Client: The target is an E2 ubiquitin-conjugating enzyme from seed plants (Spermatophyta).

Target sequence: MSASSASSRKTLSKIACNRLQKELAEWQVNPPAGFKHKVTDNLQRWVIEVNGAPGTLYADETYNLQVDFPEHYPMEAPQVIFVPPAPLHPHIYSNGHICLDILYDSWSPAMTVSSICISILSMLSSSTVKQRPEDNDRYVKNCRNGRSPKETRWWFHDDKV

Starting minibinder: MSEREREKYRFARRFLEIMVYLFGDNPDEPEKFKELVREFLEIQREKGGIDLEYFLREARRILGDFPILFEFVEEVLREQ

Here is the predicted structure of the unmutated complex.
Amino acid sequence: MSASSASSRKTLSKIACNRLQKELAEWQVNPPAGFKHKVTDNLQRWVIEVNGAPGTLYADETYNLQVDFPEHYPMEAPQVIFVPPAPLHPHIYSNGHICLDILYDSWSPAMTVSSICISILSMLSSSTVKQRPEDNDRYVKNCRNGRSPKETRWWFHDDKV
Amino acid sequence: MSEREREKYRFARRFLEIMVYLFGDNPDEPEKFKELVREFLEIQREKGGIDLEYFLREARRILGDFPILFEFVEEVLREQ
Repeated sequence: MSASSASSRKTLSKIACNRLQKELAEWQVNPPAGFKHKVTDNLQRWVIEVNGAPGTLYADETYNLQVDFPEHYPMEAPQVIFVPPAPLHPHIYSNGHICLDILYDSWSPAMTVSSICISILSMLSSSTVKQRPEDNDRYVKNCRNGRSPKETRWWFHDDKV
Repeated sequence: MSEREREKYRFARRFLEIMVYLFGDNPDEPEKFKELVREFLEIQREKGGIDLEYFLREARRILGDFPILFEFVEEVLREQ
């Protein structure tokens, strides 16, 4: 009966399993400042507590990231979202989706979960305003109609400067 | 060179770089290393195959500072 919690996802490749095992070991020895990995029973999903950096709009705030790994990680990017409630930020949608190019077109297998986390915290820390993207309601509506972060990432590139 | 051929070359280089990340500081797991090489080659066969001479050349270049790991690649390729 206990196995049912782990069986609902695609099986990770051996390459993905070995990569994640090494990343987890490195995280345990030297966790990036401002982040805490929360242990779960789903090896294909990491939950990471994010603490807003001092001296930023997000100081003393805590959020959670959910990282879902595809079968062929790291050849393919992981899916990374904030667990709602998401931080109020011009590149973070209210459903937790993150408009950051390294999660999509600029993904590289050299990137790790740790480097992703650091980039997201850098994006948060650089903001001078707390607001949603201008297209938030339209974007979130389209996601309920079955679009995923990977399927909708080009919205971010087409009309958002 | 076609975009499909260019993509195959990128996959081989990326895989070998992943192997350096995984084993570069500790080559004491030869069977795990070889198992991953076999998995990569099997995936490539399902996608239309890979030029094994090219793969060997890239492995020699990328694993140049890791001769023990390159020997493991050679052992797997001799099985092919």

Consultant: All structures and binding effects here are computed from modelled interfaces, not measured.

Client: What does E17M do to the starting binder?

Consultant: Predicted affinity decreases. Binder Glu17, in helix 1, has no lasting target contact, and with methionine the complex cannot be modelled reliably. The contacts offer no explanation. The starting design remains the incumbent.

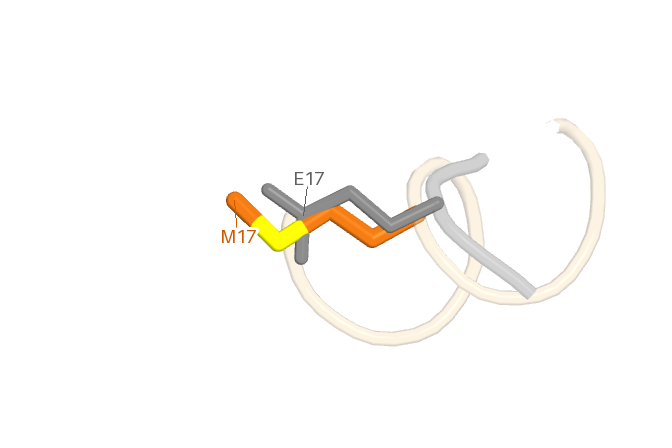
E17M, with no target residue near enough to draw; close-ups show old side chains in gray, new ones in orange and target residues in blue. These views use one predicted model apiece and draw its polar contacts as dashes; the description keeps to bonds found in a majority of the models.

Client: What about R14K, K32E, E35Q and E39Y together?

Consultant: A large predicted loss, with no dependable pose. In the incumbent, binder Arg14 touches target Met75 and Pro109. From helix 2, Lys32 meets target Asn18, Glu35 forms a salt bridge with target Lys14, and Glu39 hydrogen-bonds to the target backbone at Lys14 and Ile15. Removing both carboxylates may hurt, but no change can be singled out.

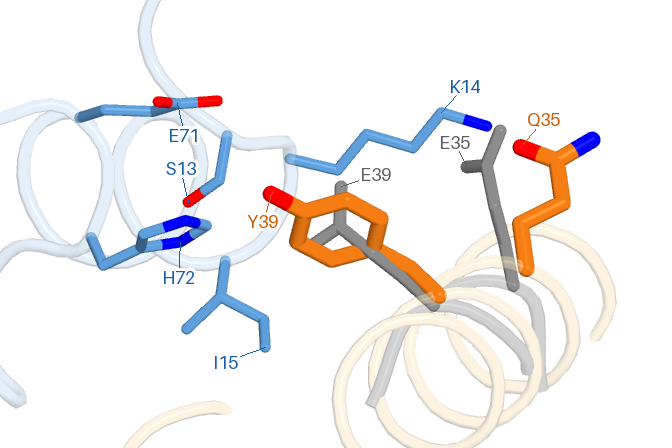
E39Y and E35Q laid onto the incumbent's pose, near target Ser13, Lys14, Ile15, Glu71 and His72.

Client: How does Y21F fare?

Consultant: Predicted binding is much weaker. Binder Tyr21, in helix 1, lies against target Arg19 and Lys22 and hydrogen-bonds to Glu26. Phenylalanine keeps the ring but lacks the hydroxyl, and its placement is uncertain, suggesting that the Glu26 bond helps anchor the binder.

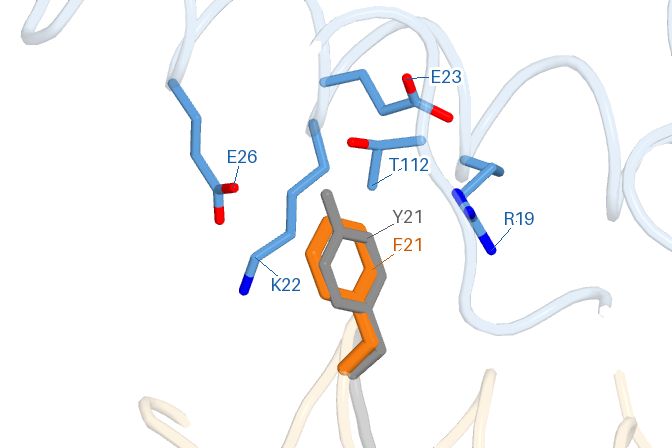
Y21F beside target Arg19, Lys22, Glu23, Glu26 and Thr112.

Client: And L36D?

Consultant: Predicted affinity decreases sharply, and no reliable arrangement emerges. Binder Leu36, in helix 2, nestles against target Lys14, Ile15 and Asn18. Aspartate is shorter and charged, so it probably cannot replace that hydrophobic packing, despite the nearby lysine.

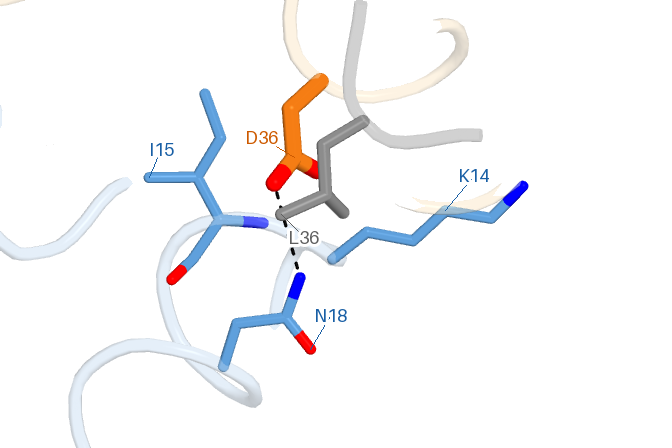
L36D beside target Lys14, Ile15 and Asn18.

Client: Suppose the candidate combines F11L, F15I, I18F and F40Y?

Consultant: The predicted loss is large, and the pose doubtful. Along binder helix 1, Phe11 contacts target Met75, Phe15 contacts Ile15, and Ile18 contacts Pro74, Met75 and Pro109. Binder Phe40, in helix 2, only grazes target Ile15. Reshaping so much hydrophobic surface may spoil the fit, though each change's share is unknown.

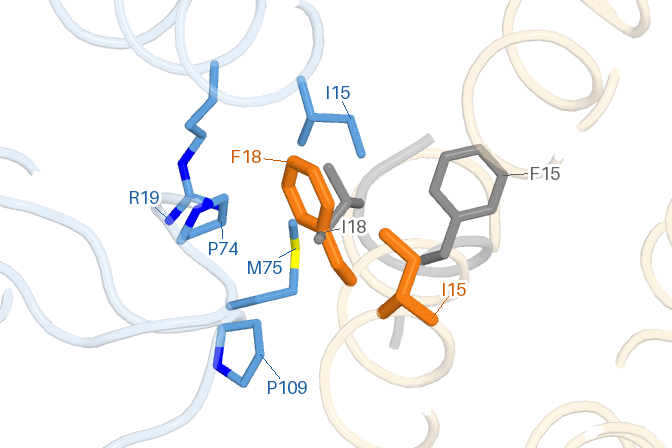
I18F and F15I near target Ile15, Arg19, Pro74, Met75 and Pro109.

Client: What happens with P30G, L36V, I43F and R78E?

Consultant: Predicted binding is far weaker, without a trustworthy pose. Binder Pro30 and Arg78 make no persistent target contacts. Valine shortens the side chain facing target Lys14, Ile15 and Asn18, while phenylalanine adds bulk where binder Ile43 meets target His72. Either could disturb packing, and glycine could loosen helix 2. The starting design stays.

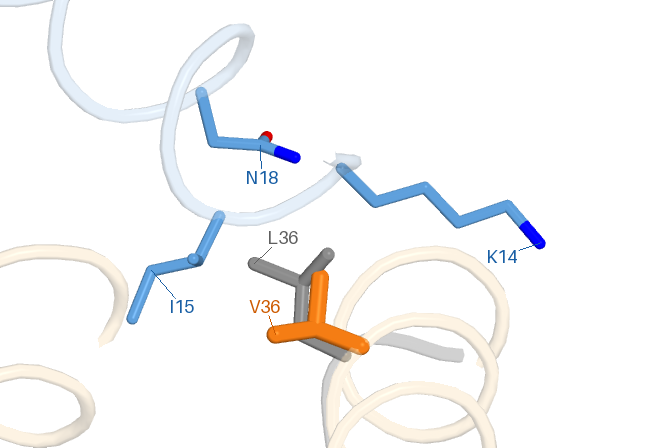
L36V near target Lys14, Ile15 and Asn18.

Client: How about R14A, E17M, V20I and K47R?

Consultant: Predicted affinity increases greatly, and this becomes the incumbent. Binder Arg47, in helix 2, forms a salt bridge with target Glu76 that lysine did not. Binder Ala14 keeps the contact with target Pro109 but not Met75, while Met17 and Ile20 have no regular partners. Binder Asp25 loses its salt bridge to target Lys22. The new bridge may help, but credit belongs to the set, even though E17M alone gives a predicted loss.

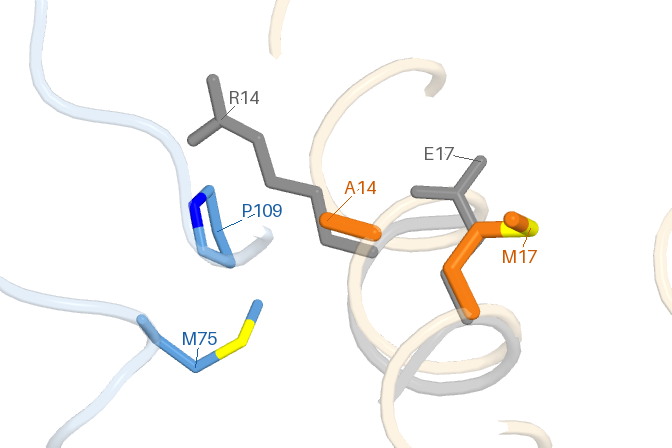
R14A and E17M near target Met75 and Pro109.

Client: What does Q44A do on that incumbent?

Consultant: Predicted binding is essentially unchanged. Neither side chain at this helix 2 position engages the target consistently. Binder Lys32 loses touch with target Asn18 at no evident cost. The change is not kept.

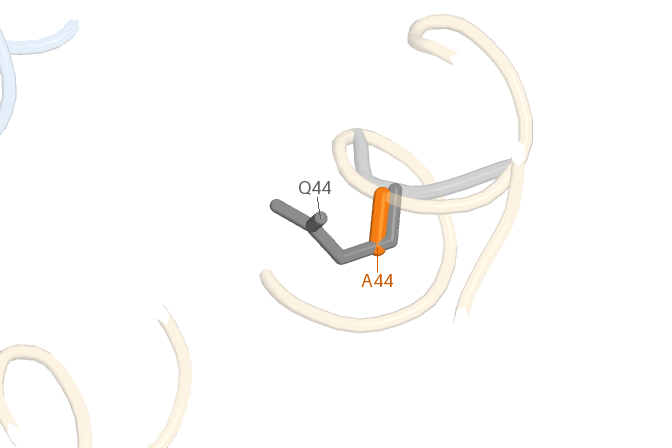
Q44A, with the old binder laid onto the new pose and no target residue close enough to draw.

Client: And Y54Q?

Consultant: It brings a predicted loss. Binder position 54, in helix 3, has no sustained target contact with either residue, so the interface does not explain it. The incumbent keeps tyrosine.

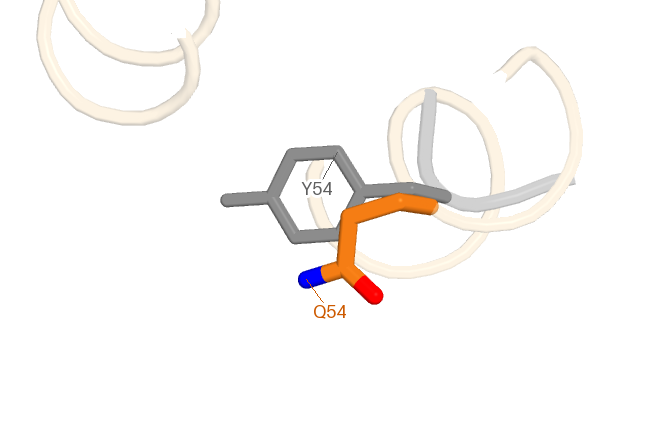
Y54Q, with no target residue within drawing range.

Client: How does F72Y compare?

Consultant: Predicted affinity stays about level. Neither ring at binder position 72, in helix 4, maintains a target contact, so the added hydroxyl seems to offer nothing. Phenylalanine stays.

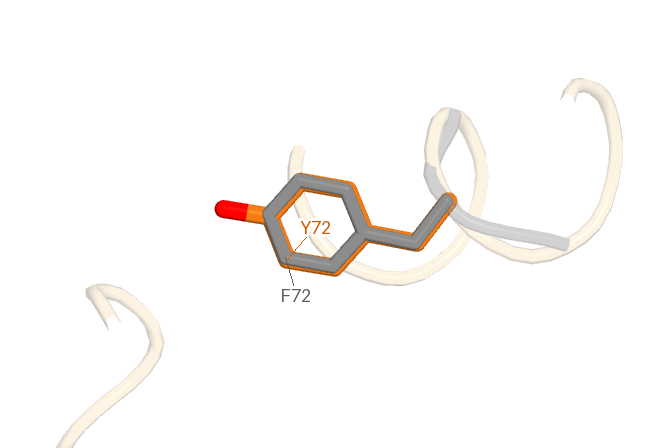
F72Y, with no target residue near enough to show.

Client: What comes of I18S?

Consultant: Predicted binding is stronger, making this the incumbent. Binder Ile18 touches target Pro74 and Pro109, whereas serine keeps only Pro74. Elsewhere, binder Phe11 gains target His72, Met17 gains Pro109, and Tyr21 gains Thr112. Tyr21 stops packing against target Glu26 but keeps the hydrogen bond, and binder Lys32 leaves target Asn18. A smaller side chain may let helix 1 settle more snugly against the target's loops.

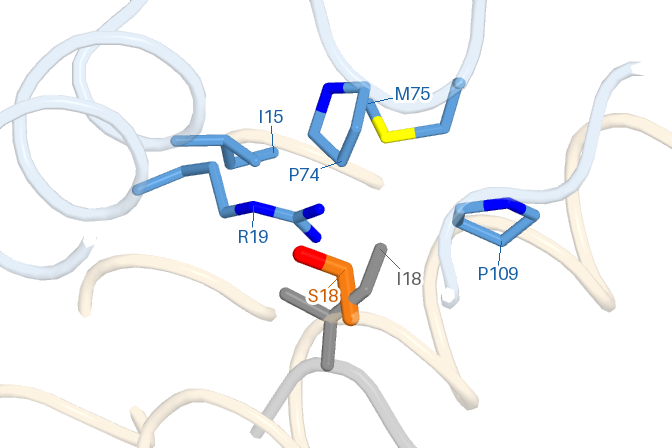
I18S among target Ile15, Arg19, Pro74, Met75 and Pro109.

Client: What about Y21Q?

Consultant: A large predicted loss. Binder Tyr21 now touches target Arg19, Lys22, Glu23 and Thr112, with hydrogen bonds to Glu26 and, through backbone, Lys22. Glutamine holds none of these, and the binder sits differently. Polarity without the ring appears insufficient.

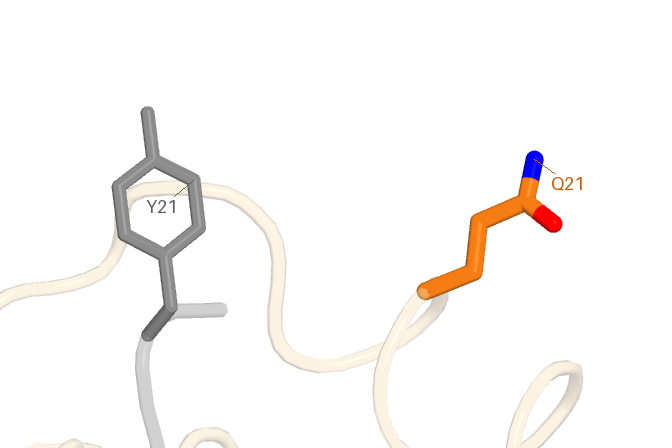
Y21Q, with the old binder laid onto the new pose and no target residue close enough to draw.

Client: And L36V by itself?

Consultant: Predicted affinity decreases steeply, and the binder's position becomes uncertain. Valine is hydrophobic but shorter, and it suits helices less well. Taken with aspartate, this suggests that leucine's reach and shape matter against target Lys14, Ile15 and Asn18.

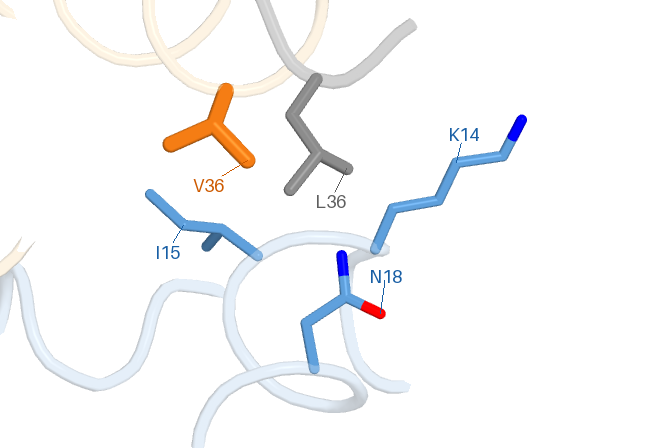
L36V alone, facing target Lys14, Ile15 and Asn18.

Client: What does F11L do by itself?

Consultant: Predicted binding is much weaker. Binder Phe11 rests against target His72 and Met75, while leucine merely brushes Met75. Binder Ala14, Met17 and Ser18 also lose contact with target Met75, Pro109 and Pro74 respectively, although Ser18 gains a hydrogen bond to target Arg19. The broad ring probably helps seat this whole stretch of helix.

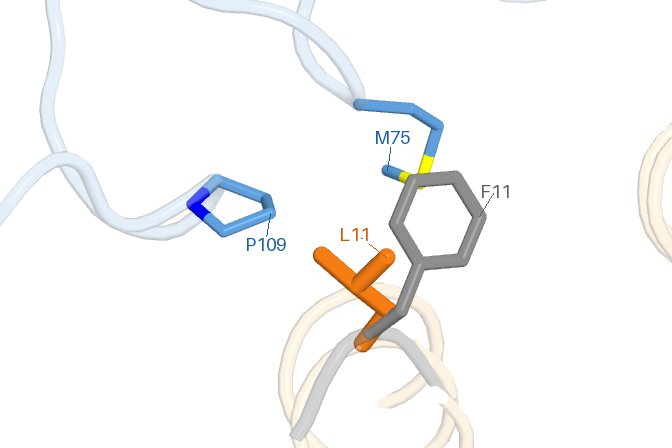
F11L near target Met75 and Pro109, with the old binder laid onto the new pose.

Client: How does Y21E fare?

Consultant: The predicted loss is large. Glutamate keeps none of tyrosine's contacts, and the binder adopts another pose. Although target Arg19 and Lys22 are positive, Glu23 and Glu26 are negative. All three replacements suggest that this site needs both ring and hydroxyl.

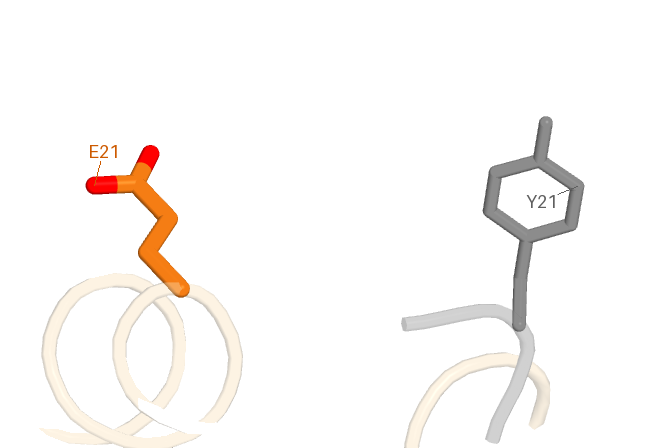
Y21E, with the old binder laid onto the new pose and no target residue near enough to show.

Client: What about Q44A now that the binder carries Ser18?

Consultant: Predicted affinity increases, and the candidate becomes the incumbent. Binder position 44 still has no stable target contact. Alanine favors helices, but the contacts explain neither the gain nor its absence earlier.

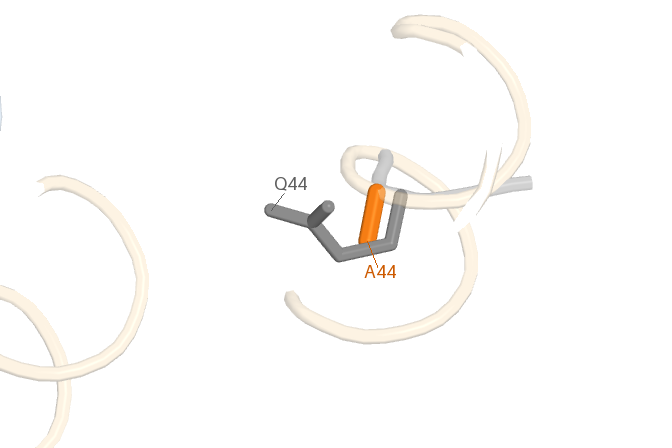
Q44A in the Ser18 binder, with no target residue within drawing range.

Client: And E35A?

Consultant: Predicted binding hardly moves. Alanine gives up binder Glu35's packing and salt bridge with target Lys14, while binder Lys32 gains a hydrogen bond to target Asn18. That may compensate, or the bridge may contribute little. The incumbent keeps glutamate.

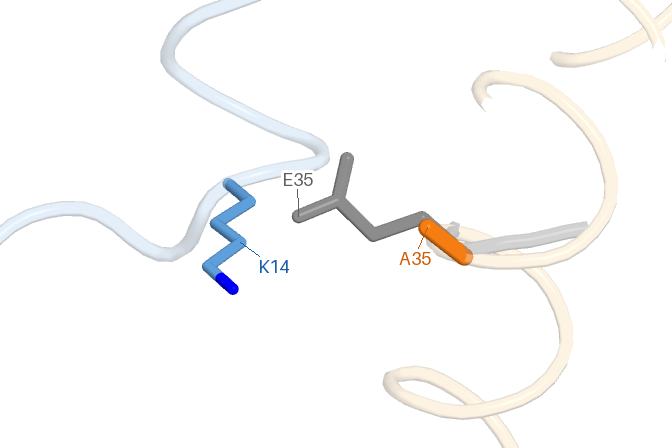
E35A beside target Lys14.

Client: Which design is best overall?

Consultant: The incumbent, carrying R14A, E17M, I18S, V20I, Q44A and K47R. Its predicted binding is far stronger than the starting design's, and its interface is modelled with confidence.

Final sequence: MSEREREKYRFARAFLMSMIYLFGDNPDEPEKFKELVREFLEIARERGGIDLEYFLREARRILGDFPILFEFVEEVLREQ

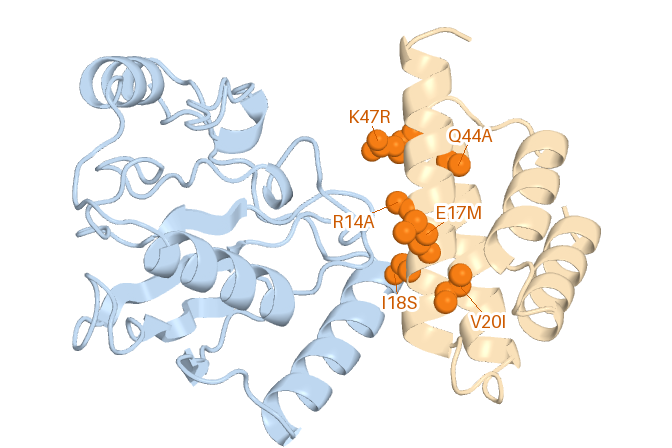
The final complex, with the target pale blue, the binder pale orange and side chains that differ from the start as orange spheres.

Client: What does this target want from a binder?

Consultant: The predictions favor three anchors on the binder: an aromatic ring at 11 against target His72 and Met75, tyrosine at 21 spanning target Arg19 and Lys22 and bonding to Glu26, and leucine at 36 against target Lys14, Ile15 and Asn18. They also favor small serine at 18, beside target Pro74.

Other binder contacts look useful but are not tested singly: Phe15 with target Ile15 and Met75, Ala14 and Met17 with Pro109, Glu39 with the Lys14 and Ile15 backbone, Ile43 with His72, and Arg47 with Glu76. The binder's Glu35 salt bridge appears dispensable, while Tyr54 and, in this background, Ala44 are preferred without clear interface reasons.

Above all, the predictions favor leaving the anchors intact, avoiding even mild-looking changes such as F11L, Y21F and L36V, as well as acidic replacements at 21 or 36.